User: The target is a DUF721 domain-containing protein from Acidobacteriota: MPAALMELLRTTPLSVGKVGFAWRAVVGPAIERATSVKLEGDMLIVETTSPQWANEIRRSSATILMRLESFLGKDVVKSITVRRHHR
The starting antibody Fv is: VH: EVKLVESGGGLVQPGGSLTLSCATSGFTYDFGLMYWVRQTPEKRLEWVAYIFVFSGSTYYSDAVKGRFTISRDNAKNTLFLQMSRLKSEDTAVYYCAREGRLDIEYWGQGTSVTVSS VL: DVVMTQTPLSLPVSLGDQASISCRSSQSFLDSKGKNLLHWYLQKPGQSPKLLIYKVSNRVSGVPDRFSGSGSGTDFTLKISRVEAEDLGVYFCSQEGLDPQLTFGGGTKLEIK

Structure prediction before any mutation:
Amino acid sequence: MPAALMELLRTTPLSVGKVGFAWRAVVGPAIERATSVKLEGDMLIVETTSPQWANEIRRSSATILMRLESFLGKDVVKSITVRRHHR
Amino acid sequence: EVKLVESGGGLVQPGGSLTLSCATSGFTYDFGLMYWVRQTPEKRLEWVAYIFVFSGSTYYSDAVKGRFTISRDNAKNTLFLQMSRLKSEDTAVYYCAREGRLDIEYWGQGTSVTVSS
Amino acid sequence: DVVMTQTPLSLPVSLGDQASISCRSSQSFLDSKGKNLLHWYLQKPGQSPKLLIYKVSNRVSGVPDRFSGSGSGTDFTLKISRVEAEDLGVYFCSQEGLDPQLTFGGGTKLEIK
Repeated sequence: MPAALMELLRTTPLSVGKVGFAWRAVVGPAIERATSVKLEGDMLIVETTSPQWANEIRRSSATILMRLESFLGKDVVKSITVRRHHR
Repeated sequence: EVKLVESGGGLVQPGGSLTLSCATSGFTYDFGLMYWVRQTPEKRLEWVAYIFVFSGSTYYSDAVKGRFTISRDNAKNTLFLQMSRLKSEDTAVYYCAREGRLDIEYWGQGTSVTVSS
Repeated sequence: DVVMTQTPLSLPVSLGDQASISCRSSQSFLDSKGKNLLHWYLQKPGQSPKLLIYKVSNRVSGVPDRFSGSGSGTDFTLKISRVEAEDLGVYFCSQEGLDPQLTFGGGTKLEIK
């Protein structure tokens, strides 16, 4: 990810759009299109109907959190909870 | 800018082994999904294997499970497909493909594998 | 086990004709915004497949507006309003499942009569 884009994201105010943009930038479009995210307090809730993506996100959560910190700043997202969504 | 270049194809006998490589460049991130997809002589396209570049988790189609191994070398930006116990049904042009801003957007030129006596 | 069926397998046309290619899928996959994950590729002779249309109807940059995609659910169509020589080749529909296994249709060869 280009350093200039990361700096711009870090300095803008926290919003639903900023969280969504950071999510896609960290996990890529394949995961992003199969998920929805919201930040409740400092917990990022990730919903998906895909068992495979749910498992991949859980397996990768430490790395995802580290990269989200680069975009959103320290202490914004401290944990990730993956919920399987039934339509 | 984004380039994928496959190599390592050739003629091999049934039961033989071959390793394909896909050199990648122009990516500035270490996430995403990469595939090996093959095109049979009948021109049918079939996925072979994929890897999450981010975590290294790997997945295989039933046709190749237990015989092929997908892997990558992050330092060299290279994707590999190690093929063993090759069968005539594995004869195909093998493409590597990668997710971009559109889902699976980038394809290499392909490398040909022929399995025959 | 997703099955994708393209018709016709071969489509002979004269230059300037309209062409229509059908793709039917046994199962439908949607992204988180409700869009079908159905794509169209063109493979010209001697080349690799190239993405032409993504998510049913969105043309990739540089693709002429004579190409249009439509459909929903399990039935999809690619139309070419006025076929040109550069449009010849094999067209594939493709669908990506949420457990990202790619499935391709059998292909439709667009060729001159």
Where do they meet?

Reply: On a mostly helical surface, including target V27, A30, R33, Q52, W53, E56 and R67. Binder residues carry HC or LC for heavy or light chain, unlabelled residues are the target's, and numbering is sequential along each chain. Every structure and binding outcome here comes from computation, not measurement.

User: HC Y50 only grazes Q52, and LC D31 grazes R33. What is the expected effect of HC Y50E/LC D31E?

Reply: It is expected to diminish binding greatly. No reliable pose emerges, so the cause is unclear, though trading an aromatic ring for an acid is the more drastic edit.

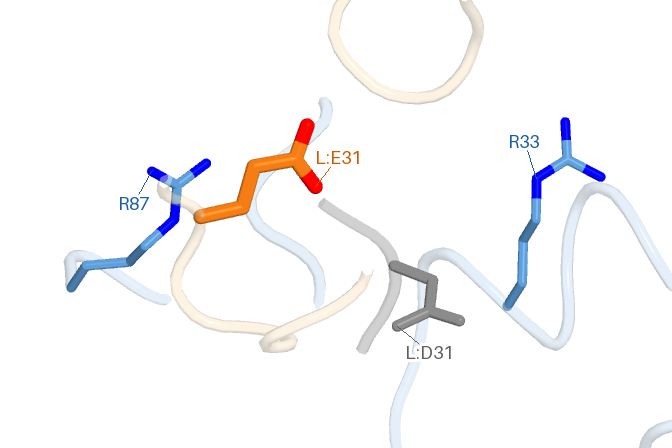
LC D31E overlaid on the earlier pose near R33 and R87, with the old side chain gray, the new orange and target residues blue. These views use one predicted model apiece and draw its polar contacts as dashes; a bond that most other predictions lack is treated as absent in the text.

User: HC F52, in CDR-H2, packs against W53 and E56. Is HC F52D predicted to improve on the baseline?

Reply: No, it is a large predicted step backward, with no dependable pose. Aspartate probably sacrifices hydrophobic contact with W53 while putting negative charge beside E56.

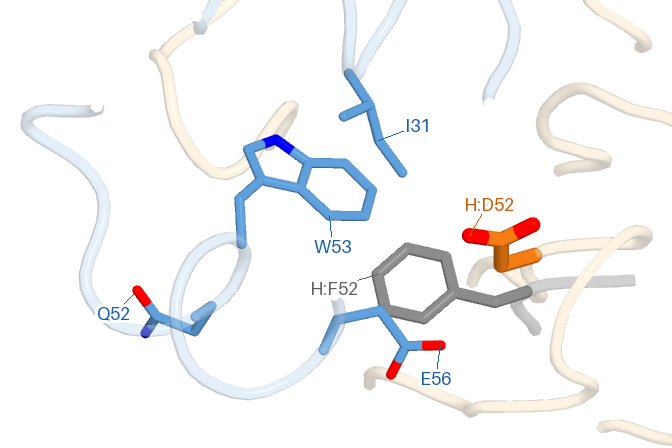
HC F52D with target I31, Q52, W53 and E56.

User: HC Y50H/F52G replaces both the ring near Q52 and the one against W53 and E56. Stronger or weaker?

Reply: Much weaker, as modelled, and the pose is again uncertain. Glycine leaves no side chain to cover W53, a plausible cost, though the histidine may contribute.

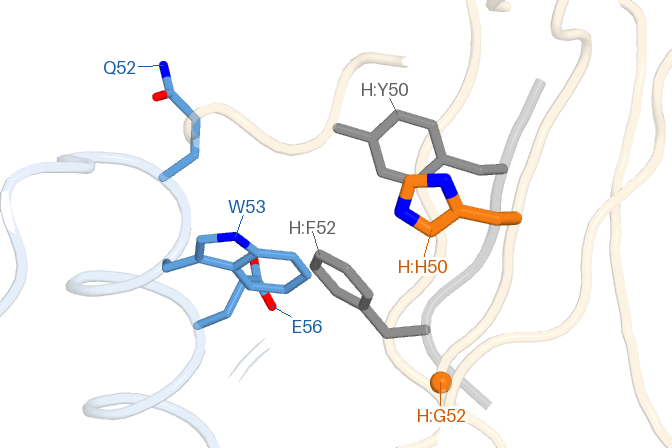
HC Y50H/F52G with target Q52, W53 and E56.

User: HC S57 hydrogen-bonds to R59, and the LC L98 backbone to S50. What should HC S57V/LC L98F do?

Reply: It is expected to diminish binding, and the model cannot place this mutant confidently. Valine lacks serine's hydroxyl and phenylalanine may crowd CDR-L3, but their effects cannot be separated.

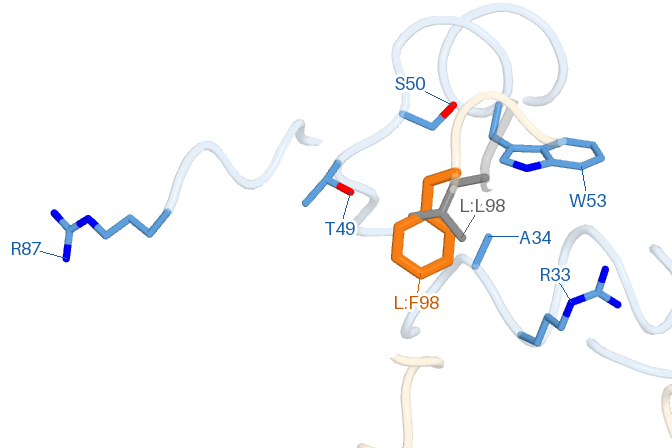
LC L98F with target A34, S50 and W53.

User: LC D99, in CDR-L3, rests against Q52. Is LC D99H an improvement?

Reply: Yes, a predicted improvement, and it becomes the baseline. Histidine packs against W53 and hydrogen-bonds to it, so a polar ring seems to suit this spot better than an acid. HC F31 also reaches I64, although LC hydrogen bonds to T35 and S50 disappear.

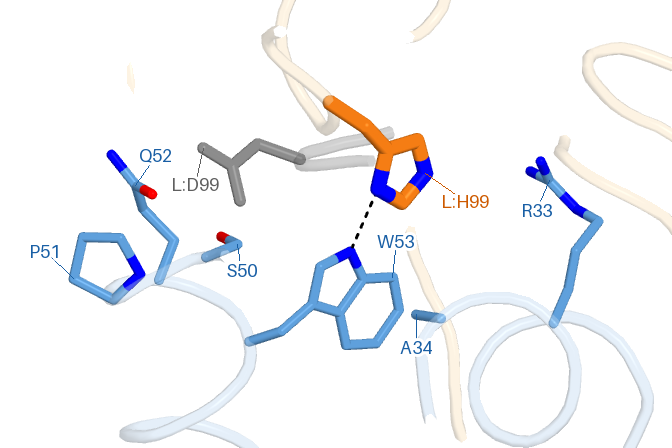
LC D99H with target S50, Q52 and W53.

User: HC S55 bonds to E56 through both backbone and side chain, and touches R59. Is HC S55T stronger or weaker?

Reply: Far weaker, by prediction. Threonine keeps one bond to E56 and touches S60, but the pose shifts, taking HC Y29 off G28 and P29, and HC F31 off V27. The extra methyl may fit poorly against this helix.

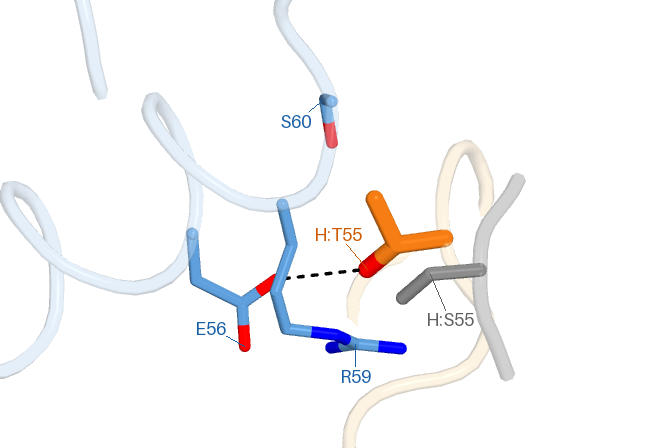
HC S55T with target E56, R59 and S60.

User: In CDR-H1, HC F31 contacts V27, I31, S60, T63 and I64, while HC L33 touches W53. What is expected of HC F31I/L33R?

Reply: Diminished binding is expected. In a shifted pose, the isoleucine touches only A25, and the arginine sits against A30, close to target R33. Reduced packing and repulsion between positive charges could both matter.

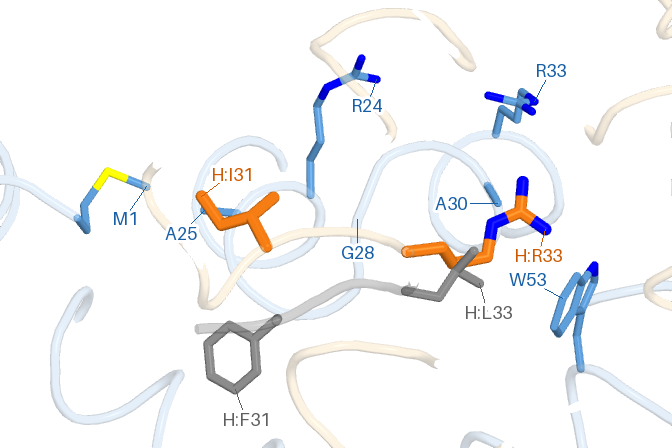
HC F31I/L33R with target A25, A30, R33 and W53.

User: In CDR-H3, HC R101 lies near the like-charged R24, and HC D103 now just brushes R33. Does HC R101I/D103T improve things?

Reply: No, it is a predicted step backward. Both new side chains hardly reach the target, and HC Y29 loses G28. Removing an acid near R33 may outweigh any relief from repulsion, but the contacts explain little.

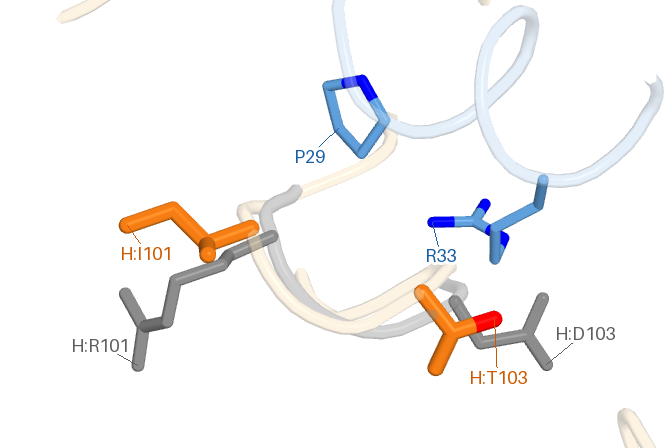
HC R101I/D103T with target P29 and R33.

User: HC F52 lies against Q52, W53 and E56, and HC R101 is still near R24. Is HC F52V/R101D stronger or weaker?

Reply: Stronger, as modelled, so both edits join the baseline. Valine retains the W53 contact, and the aspartate's backbone hydrogen-bonds to R24. The pose shifts, moving HC F31 from V27 onto A25 and P29. A compact hydrophobe may be enough beside W53, and the charge reversal plausibly suits R24, but neither edit is tested alone.

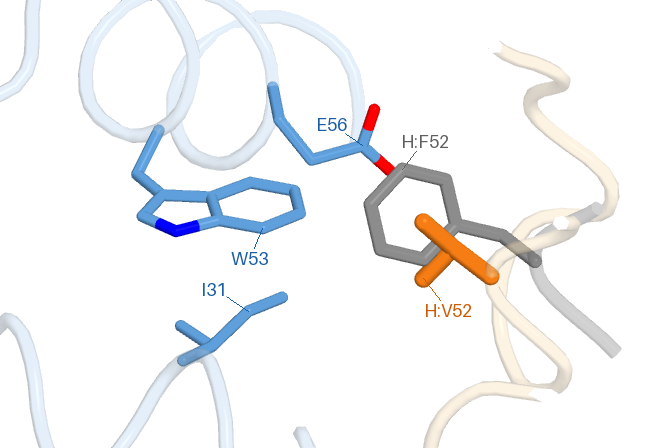
HC F52V with target I31, W53 and E56.

User: HC T28 skims M1 and P2, while HC Y59 packs against Q52 and hydrogen-bonds to E56 and R59. What should HC T28I/Y59F do?

Reply: It is expected to diminish binding. Isoleucine gains a backbone bond to M1 and contact with P2, but phenylalanine scarcely reaches Q52 or E56, and LC K33 loses its salt bridge to E32. The missing tyrosine hydroxyl is a likely cost.

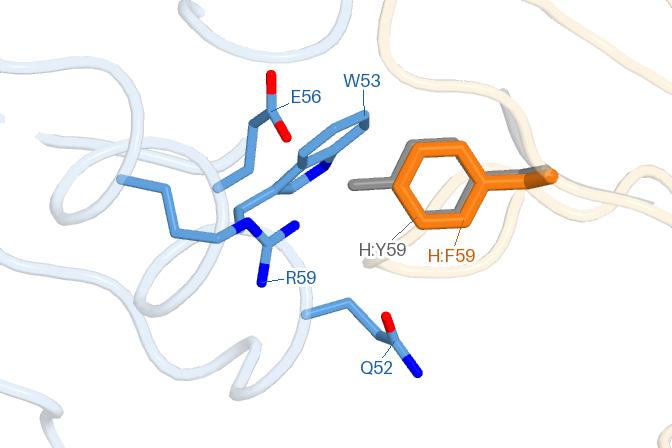
HC Y59F with target Q52, E56 and R59.

User: HC S55 bonds to E56. HC E99 touches P29 and A30, bonds to the A30 backbone and forms a salt bridge with R33. Is HC S55H/E99F an improvement?

Reply: No, it is a large predicted step backward. Histidine bonds to E56 and S60, but phenylalanine merely leans on A30 and R33. The pose shifts, and HC Y50 loses Q52 and W53. Giving up glutamate's polar bonds probably hurts, as may the added bulk at HC 55.

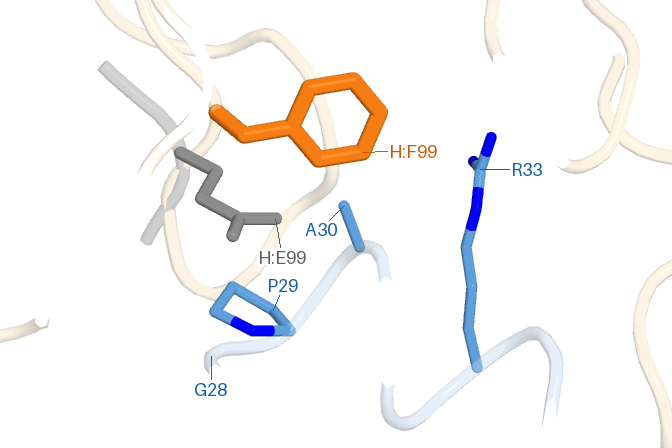
HC E99F with target P29, A30 and R33.

User: On this baseline, with HC S55 bonded to E56, is HC S55T alone stronger or weaker?

Reply: Weaker again in the prediction, though less dramatically. The E56 bond survives, but neighboring HC F54 loses S60. Every larger residue tried here accompanies a setback, suggesting that space is tight.

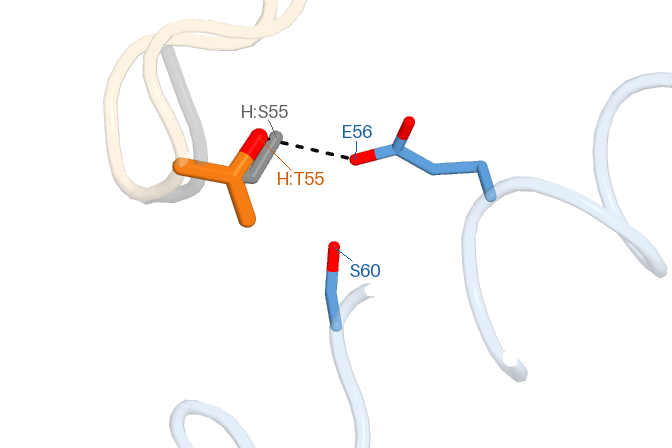
HC S55T with target E56 and S60.

User: HC Y50 now bonds to Q52 and packs against W53, which HC V52 also touches. What is expected of HC Y50K/V52M?

Reply: Greatly diminished binding is expected. Methionine reaches I31 and W53, but lysine finds no stable partner, and HC Y59 loses Q52. Losing tyrosine's ring and hydroxyl would fit all three mutants at HC 50, although each carries a second edit.

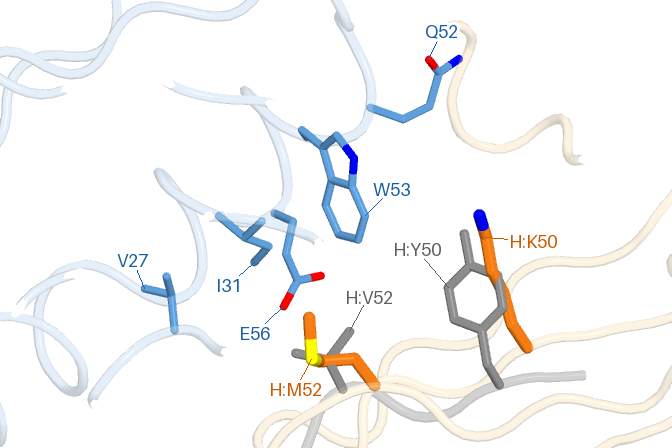
HC Y50K/V52M with target I31, Q52 and W53.

User: LC D31 has only glancing contact with R33 and T49, as does LC P100 with Q52. Does LC D31F/P100A improve on the baseline?

Reply: Yes, it is a predicted improvement and becomes the baseline. Phenylalanine packs against R33 and A34, while alanine barely meets the target. LC L98 gains contact with A34 and S50 and a backbone bond to W53, though HC L33 leaves W53. The ring may cover arginine's flat surface, and removing proline may let CDR-L3 settle, so the credit stays with the pair.

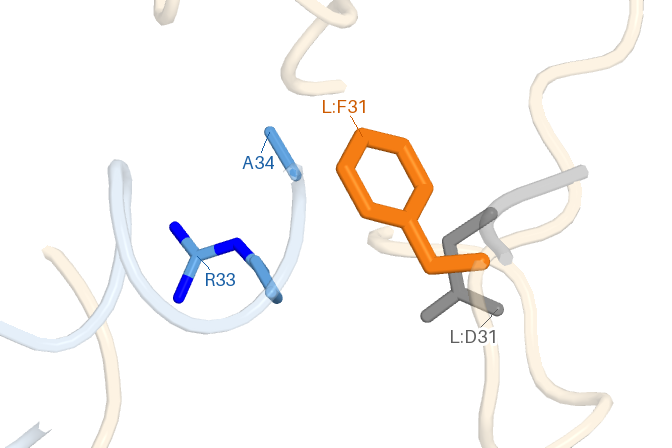
LC D31F with target R33 and A34.

User: HC G32 sits lightly against V27, G28 and P29. Is HC G32Y stronger or weaker?

Reply: Much weaker, as modelled. Tyrosine packs against P29, but HC F31 loses G28 and P29, and HC D30 loses its salt bridge to R67. The bulky ring probably displaces its CDR-H1 neighbors.

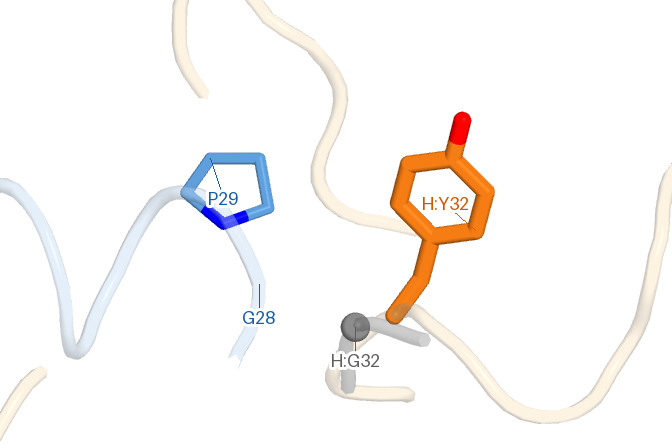
HC G32Y with target G28 and P29.

User: Which design is best overall?

Reply: The one carrying HC F52V/R101D and LC D31F/D99H/P100A. It is predicted to bind far better than the start, with a confidently modelled interface.
Its sequence is: VH: EVKLVESGGGLVQPGGSLTLSCATSGFTYDFGLMYWVRQTPEKRLEWVAYIVVFSGSTYYSDAVKGRFTISRDNAKNTLFLQMSRLKSEDTAVYYCAREGDLDIEYWGQGTSVTVSS VL: DVVMTQTPLSLPVSLGDQASISCRSSQSFLFSKGKNLLHWYLQKPGQSPKLLIYKVSNRVSGVPDRFSGSGSGTDFTLKISRVEAEDLGVYFCSQEGLHAQLTFGGGTKLEIK

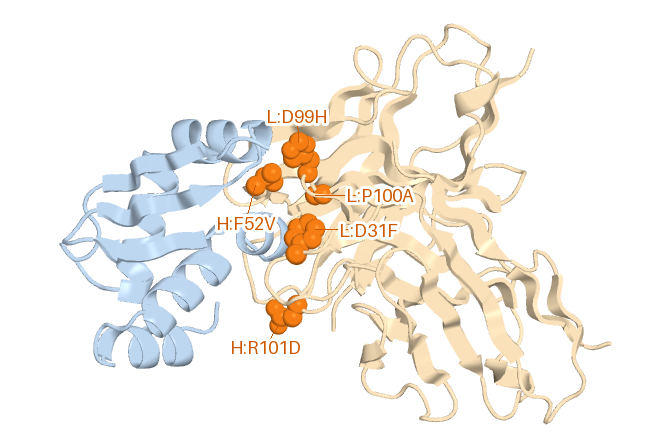
The final complex, with the target pale blue, the binder pale orange and side chains that differ from the start as orange spheres.

User: What does this target want from a binder?

Reply: The predictions favor acids around its arginines: HC E99, HC D103 and LC E96 pair with R33, and HC D30 with R67. They also favor hydrophobic packing, with HC Y50 and HC V52 on W53, HC F31 over A25, G28 and P29, HC F54 against V27, S60 and I64, and LC F31 against R33 and A34.

Hydroxyls on HC S55, HC S57 and HC Y59 suit E56. LC H99 supplies a polar ring, which in the final pose bonds to S50 and touches Q52.

The predictions disfavor enlarging HC G32 or HC S55 and putting an acid at HC 52. Less certainly, because those edits come in pairs, they argue against replacing HC Y50, stripping the polar groups from HC Y59 or HC E99, and placing positive charge beside R24 or R33.